Working through a nanobody series against a Rap1a immunity protein

The target is a Rap1a immunity protein domain-containing protein from unclassified Acinetobacter, and the stretch used here may be one domain of it.

Target sequence: MKIKLLFSSSFLLAIYSTIAFASDVEDIKPILSNNIHQRTLDERCDGHASYVMKLLKNRYNGESIAEQIELADEWSDPVYRDEIKRILSGFIYTLPIEHLESEIKYQALHTYIAAYRNCITRYS

The binder is a nanobody of 115 residues, whose three variable loops would be expected to do most of the binding.

Starting nanobody: QVQLVESGGGLVQAGGSLRLSCAASGFKNFIIEVAWYRQAPGKEREWVAAISGPPGRIKYADSVKGRFTISRDNAKNTVYLQMNSLKPEDTAVYYCYVEDWDDYWGQGTQVTVSA

The model cannot place this starting design on the target with confidence, so none of its residues can yet be assigned a partner. Everything said here about structure and binding is computed; nothing has been measured at the bench. Each variant is built on the working design, meaning the best one so far, and is compared with it.

The first variant carries S52L in the second loop, exchanging a small polar side chain for a larger greasy one. What Ser52 touches is unknown. The variant ranks worse, and the working design stays as it is. Leu52 has no reliable placement either, so the contacts cannot explain the drop.

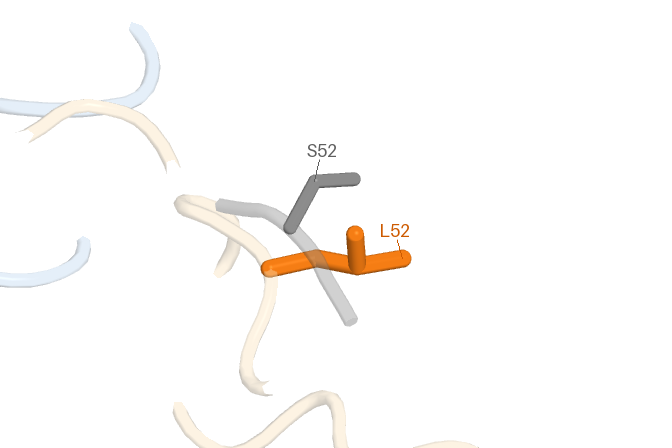
S52L in close-up, with the old side chain gray and the new one orange; no target residue is close enough to be drawn. These views use one predicted model apiece and draw its polar contacts as dashes; only those that persist from model to model count as bonds in the text.

Next comes N29R in the first loop, which replaces a neutral polar side chain with a long, positively charged one. Asn29 has no dependable contacts to lose. Predicted binding is weaker, and the working design is kept. Arg29 cannot be placed confidently, so the cause stays open.

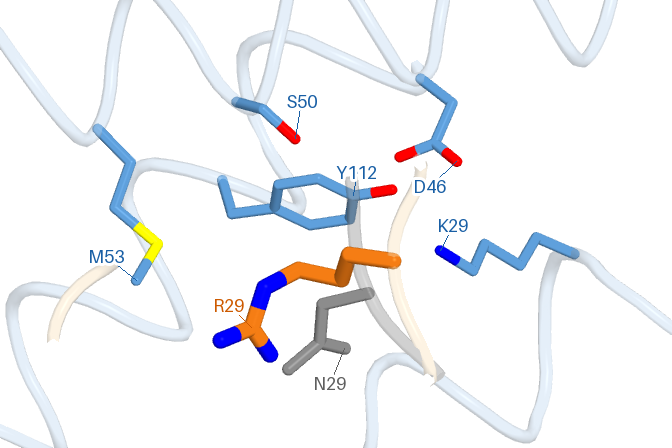
N29R, with the old binder laid onto the new pose, near the target's Lys29, Asp46, Ser50, Met53 and Tyr112.

A triple variant, R57S/K59R/E99L, removes a positive charge at 57, keeps one at 59, and turns an acid in the third loop into a greasy residue. The partners of all three original residues are unknown. By the score this variant is inferior, and it is not carried forward. With no trustworthy pose before or after, the loss cannot be assigned to any one substitution.

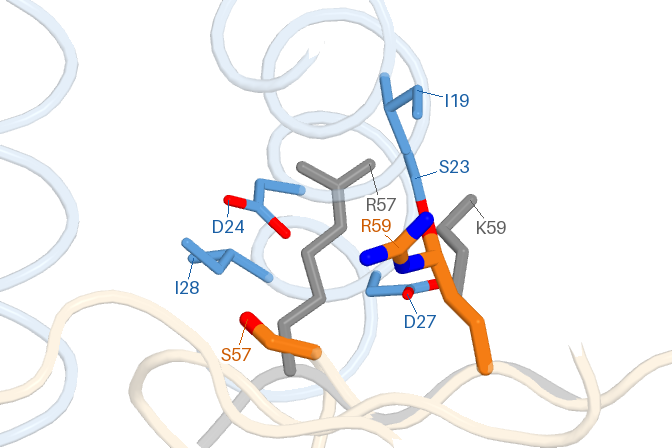
R57S and K59R, with the old binder laid onto the new pose, near the target's Ile19, Ser23, Asp24, Asp27 and Ile28.

F30G strips the aromatic ring from the first loop, leaving no side chain at all. Phe30's surroundings are undefined in the working design. The variant ranks worse, so Phe30 stays. The new pose is no more certain, and the contacts give no reason.

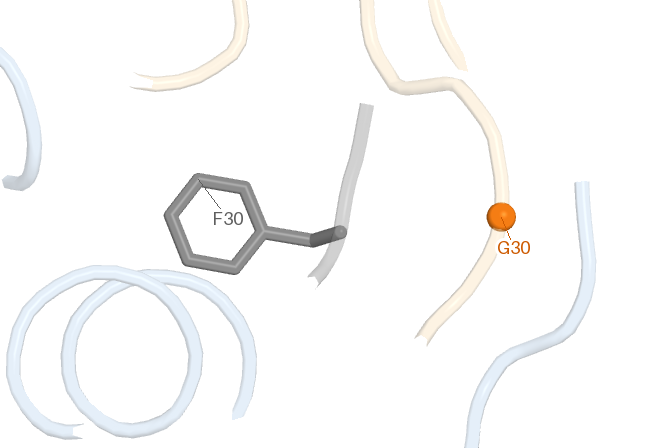
F30G, with the old binder laid onto the new pose; no target residue is close enough to be drawn.

The following variant joins three neighbouring substitutions, K28T/N29R/F30G, again with no known contacts for the old residues. Predicted affinity increases by a large margin, and this becomes the working design. The interface is now defined. Arg29 forms a salt bridge with the target's Asp42, hydrogen-bonds to Tyr112 and to the backbone of Ile28, and lies against Ile28 and Tyr112. Gly30 makes a backbone hydrogen bond to Asp46, while Thr28 has no lasting contact. Arginine's charge probably suits Asp42, but N29R and F30G each fell short alone, so the gain belongs to the combination.

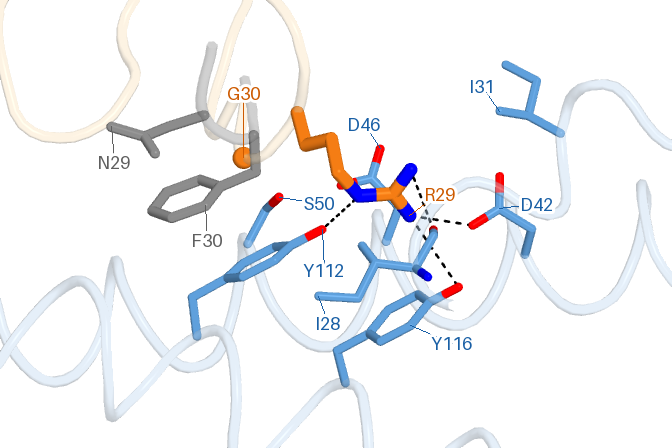
N29R and F30G, with the old binder laid onto the new pose, near the target's Ile28, Ile31, Asp42, Asp46, Ser50, Tyr112 and Tyr116.

R29Y/I32L/E99Y changes three residues that now have clear roles. Arg29 holds Asp42 and Tyr112, Ile32 rests on the target's Met53 and Lys54, and Glu99 pairs with Lys54 and Lys57. The variant ranks far worse, and the working design is unchanged. No confident placement survives. Tyrosine carries no charge for Asp42 or for the two lysines, which may account for much of the loss, though the three substitutions cannot be separated.

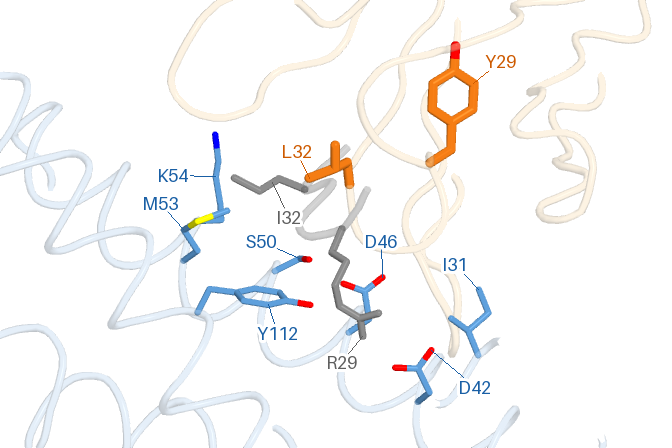
R29Y and I32L, laid onto the earlier design's pose, near the target's Ile31, Asp42, Asp46, Ser50, Met53, Lys54 and Tyr112.

R29L/P55G/R57S touches both the first and second loops. Besides Arg29 and its Asp42 partner, it replaces Pro55, which sits against the target's Trp75, and Arg57, which packs on Trp75 and bonds with Glu74 through both charge and hydrogen bonding. Predicted binding is much weaker, and the variant is dropped. The pose is lost again. Two positive charges facing acids have gone, a likely but unproven cause.

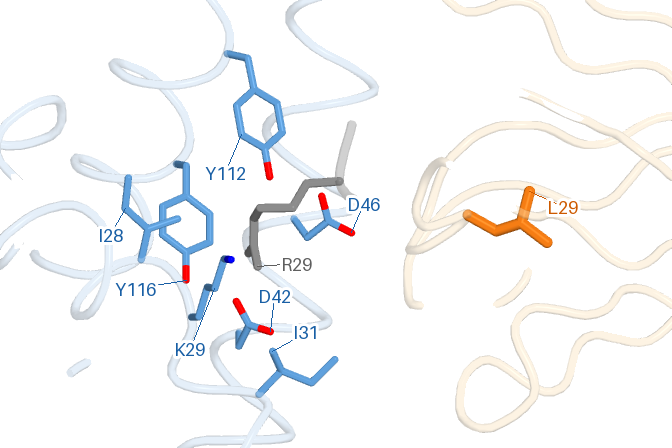
R29L, laid onto the earlier design's pose, near the target's Ile28, Lys29, Ile31, Asp42, Asp46, Tyr112 and Tyr116.

G53T gives the second loop a small side chain where Gly53 only grazes the target's Tyr51 and Trp75. Predicted affinity increases, and the variant becomes the working design. Thr53's side chain hydrogen-bonds to the backbone of Gly47 and packs against Ser50 and Tyr51. In exchange, the binder's Ile31 loses a backbone hydrogen bond to Ser50, and Pro54 loses its contact with Gly47. A side chain able to both pack and hydrogen-bond plausibly outweighs those losses.

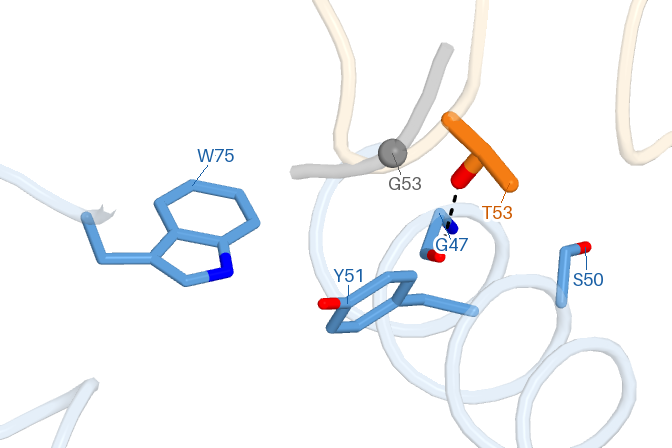
G53T, near the target's Gly47, Ser50, Tyr51 and Trp75.

S52L/P54A/D100T combines a residue with no steady contact (Ser52), one packed against the target's Tyr51, Trp75 and Tyr80 (Pro54), and one lightly touching Met53 and Lys57 (Asp100). The score hardly moves, and the working design is retained. Leu52 still finds no partner, Ala54 rests on Gly47, and Thr100 packs on Glu26 and makes a backbone hydrogen bond to Lys57. The binder's Thr28 gains contacts with Ile28 and Pro30, and Pro55 with Trp75, but Thr53 loses all of its own. Gains and losses seem to offset each other.

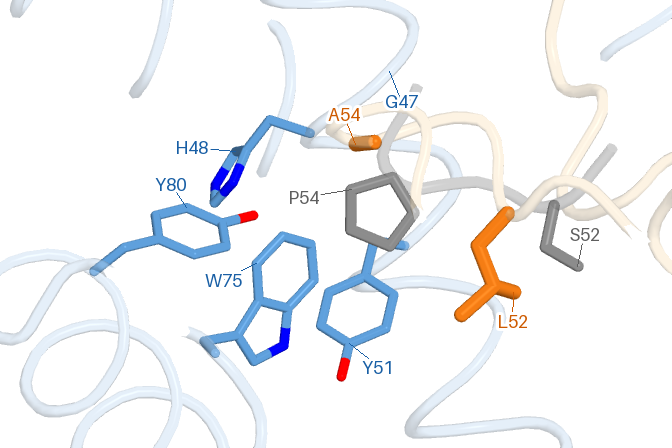
P54A and S52L, near the target's Gly47, His48, Tyr51, Trp75 and Tyr80.

R29Y/G30I/W101G alters the Asp42-binding arginine, the glycine bonded to Asp46 through its backbone, and Trp101. That tryptophan fills a broad patch made by the target's Met53, Leu56, Lys57, Tyr60, Ile104, Lys105 and Ala108. This variant is far inferior by the score, and the working design stands. No confident pose remains. Removing both the arginine's charge and the large aromatic surface could well explain this, but the shares are unknown.

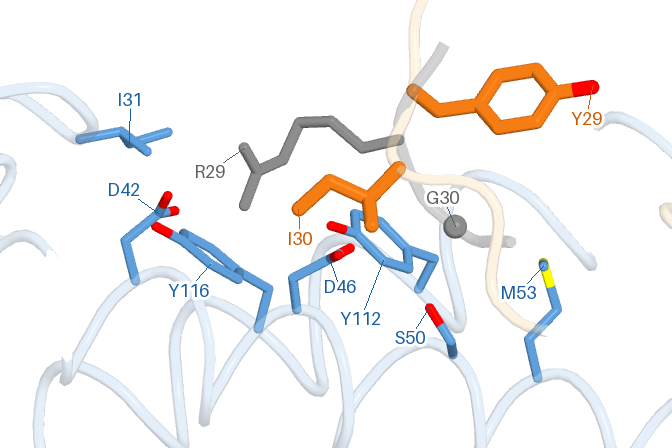
R29Y and G30I, laid onto the earlier design's pose, near the target's Ile31, Asp42, Asp46, Ser50, Met53, Tyr112 and Tyr116.

P54A now appears alone, trimming the proline that lies against Tyr51, Trp75 and Tyr80. Predicted affinity decreases sharply, and Pro54 is kept. The placement becomes unreliable. Alanine offers less surface to those rings, yet the same substitution was tolerated alongside S52L and D100T, so lost packing cannot be the whole story.

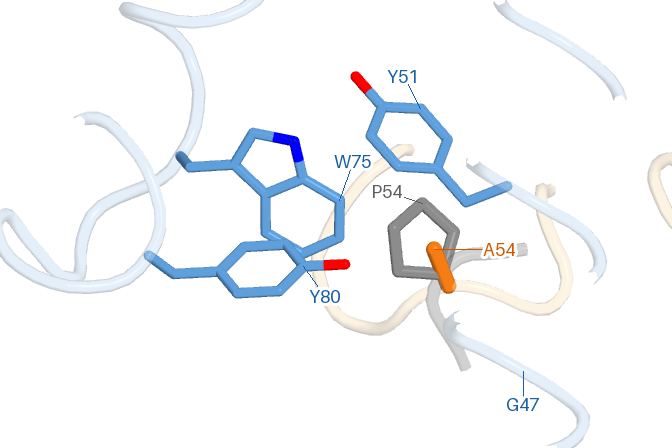
P54A, near the target's Gly47, Tyr51, Trp75 and Tyr80.

I31K puts a charge on a first-loop residue that makes only slight contact with the target's Ser50. It ranks worse, and Ile31 remains. Lys31 touches Ser50 just as lightly, while Thr53 loses its hydrogen bond to the backbone of Gly47. That loss may contribute, but the contacts around residue 31 itself explain little.

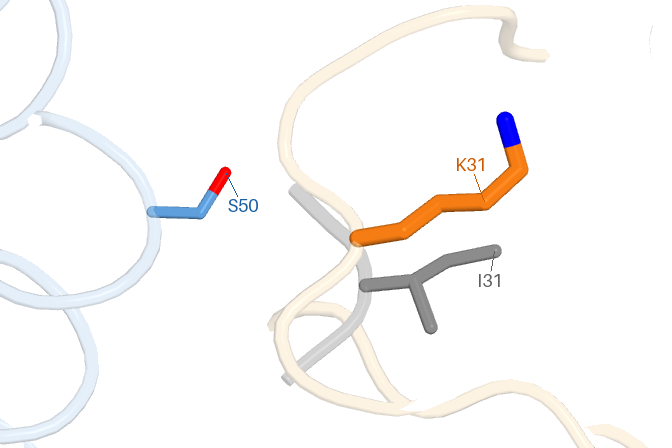
I31K, near the target's Ser50.

P54A/P55G/D100T replaces both prolines of the second loop and an acid of the third. Pro54 packs on the three target rings, Pro55 only brushes Gly47, and Asp100 lightly meets Met53 and Lys57. Predicted binding is stronger, and this becomes the working design. Ala54 now packs on Gly47, Tyr51 and Trp75, Gly55 lies near Trp75, and Thr100 makes a backbone hydrogen bond to Lys57. Arg29 adds packing on Val25, and Ile31 regains its backbone bond to Ser50. Thr53 shifts its packing to Gly47 and gives up its other contacts. Glycine's flexibility may help the loop settle, but no single substitution can claim the gain.

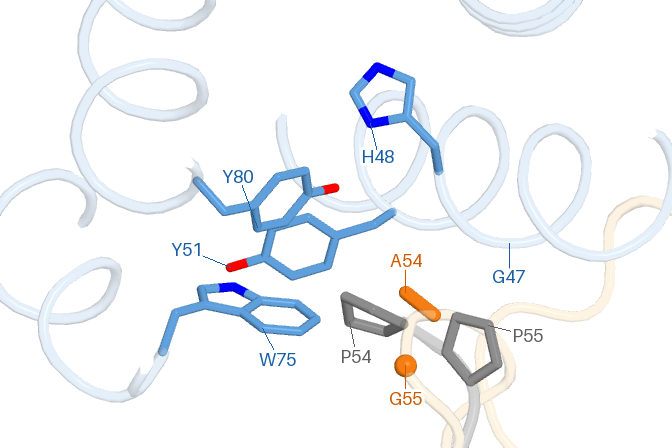
P54A and P55G, near the target's Gly47, His48, Tyr51, Trp75 and Tyr80.

R57K/W101F/D102E is conservative on paper: charge is kept at 57 and 102, and an aromatic ring at 101. Arg57 packs on Trp75, Trp101 fills its broad patch, and Asp102 pairs with the target's Lys105. The variant nevertheless ranks far worse and is set aside, its pose no longer dependable. Phenylalanine's smaller surface is a reasonable suspect, though not an isolated one.

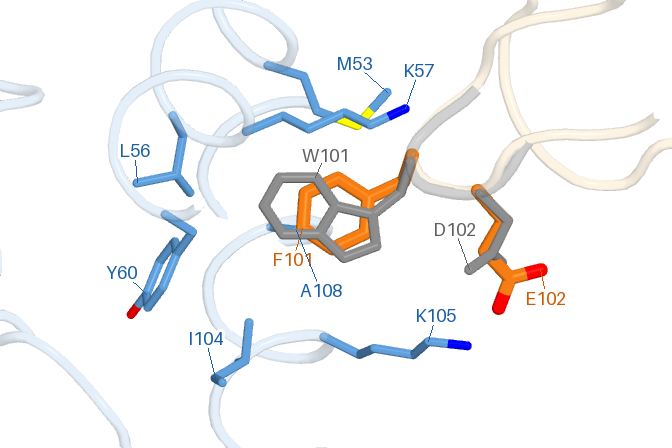
W101F and D102E, laid onto the earlier design's pose, near the target's Met53, Leu56, Lys57, Tyr60, Ile104, Lys105 and Ala108.

R57K is then tried alone, at the residue packed on Trp75. It scores about level with the working design, which is retained. Lys57 packs on the same tryptophan, presumably because it too is long and positively charged.

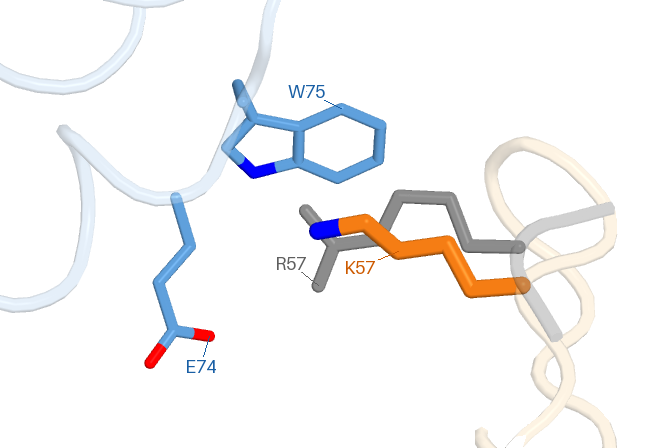
R57K, near the target's Glu74 and Trp75.

R57H/K59P/T100E affects the contact with Trp75, a salt bridge from Lys59 to Glu74, and Thr100's backbone hydrogen bond to Lys57. Predicted binding is far weaker, and the working design holds. His57 still packs on Trp75, but Pro59 and Glu100 find no steady partners. The whole pose shifts, costing Arg29 its salt bridge with Asp42 and Ala54 its contact with Gly47. Proline has no charge to offer Glu74, a probable part of the problem.

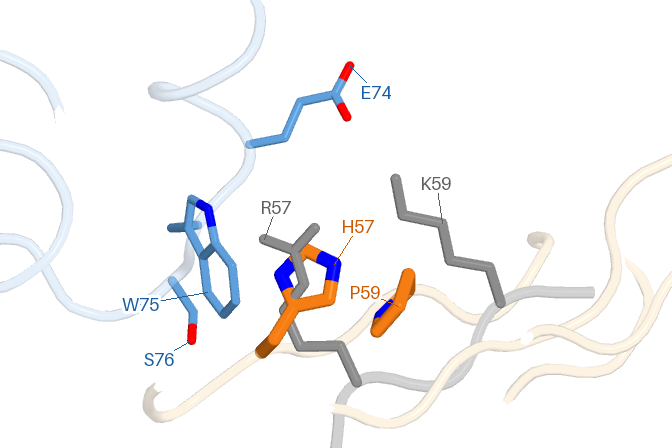
R57H and K59P, near the target's Glu74, Trp75 and Ser76.

D102E lengthens the acid that pairs with Lys105. The ranking is essentially unchanged, and Asp102 stays. Glu102 keeps the salt bridge, while Trp101 loses its packing on Lys105. Keeping the negative charge appears to be enough.

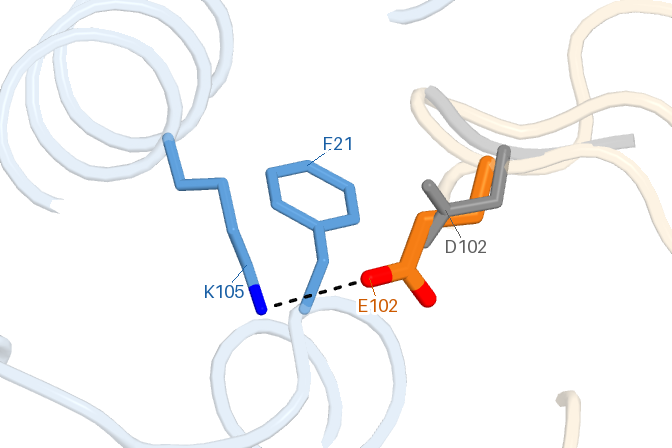
D102E, near the target's Phe21 and Lys105.

R29L tests the first-loop arginine by itself. Arg29 pairs with Asp42, hydrogen-bonds to Tyr112 and packs on Val25, Ile28 and Tyr112. The variant ranks far worse, and Arg29 is kept. Leu29 does pack, on Val25, Leu109 and Tyr112, but Gly30 loses its backbone bond to Asp46. Greasy contact apparently cannot replace the charge facing Asp42.

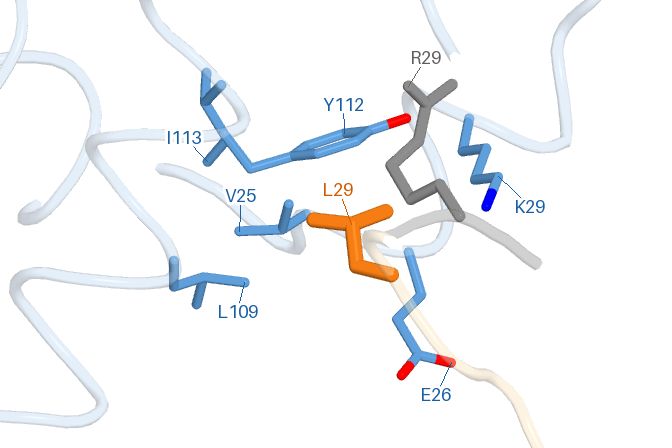
R29L, with the old binder laid onto the new pose, near the target's Val25, Glu26, Lys29, Leu109, Tyr112 and Ile113.

R29H changes the same arginine, with the same contacts at stake, to a smaller ring that is only partly charged at neutral pH. Predicted affinity decreases, and the working design is again unchanged. His29 keeps a hydrogen bond to Tyr112 and packs on it, but loses Asp42, Val25 and Ile28. Thr53 gains packing on Asp46. The missing salt bridge is the likeliest reason.

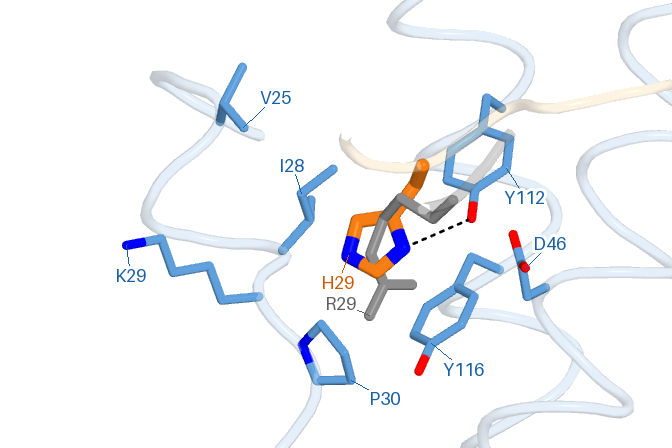
R29H, near the target's Val25, Ile28, Lys29, Pro30, Asp46, Tyr112 and Tyr116.

The best design overall is therefore the P54A/P55G/D100T variant, which also carries K28T/N29R/F30G and G53T. It ranks far better than the starting nanobody, and its predicted interface is confident.

Final nanobody: QVQLVESGGGLVQAGGSLRLSCAASGFTRGIIEVAWYRQAPGKEREWVAAISTAGGRIKYADSVKGRFTISRDNAKNTVYLQMNSLKPEDTAVYYCYVETWDDYWGQGTQVTVSA

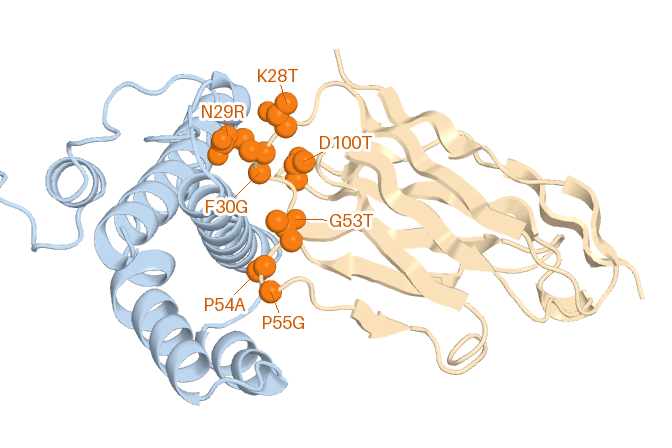
The whole final complex, with the target pale blue, the binder pale orange, and the side chains that differ from the start shown as orange spheres.

What this target wants, as far as the predictions go, is charge matched to charge around a large aromatic anchor. At binder position 29 they favor arginine, facing the target's Asp42 and Tyr112: leucine and histidine both lose ground alone, and tyrosine appears only in failed combinations. Arginine did not help the starting design by itself, however, so its value depends on its neighbours. Gly30 contributes through its backbone, and a bulky residue there is a risk, though isoleucine was never tested alone.

In the second loop, the predictions favor threonine over glycine at 53 and a long positive side chain at 57, where arginine and lysine do equally well. Lys59, opposite Glu74, looks worth keeping, with proline there best avoided. Alanine at 54 works only in some company, so residues 54 and 55 are best judged together.

In the third loop, Trp101 covers the greasy patch, and smaller replacements appear only in combinations that fail badly. Glu99, Asp102 and Asp103 supply negative charge to the target's Lys54, Lys57 and Lys105. Either acid serves at 102, uncharged residues at 99 occur only in losing combinations, and 103 is untested. Above all, the predictions advise against trading a paired charge for a greasy or neutral side chain, even one that still packs well.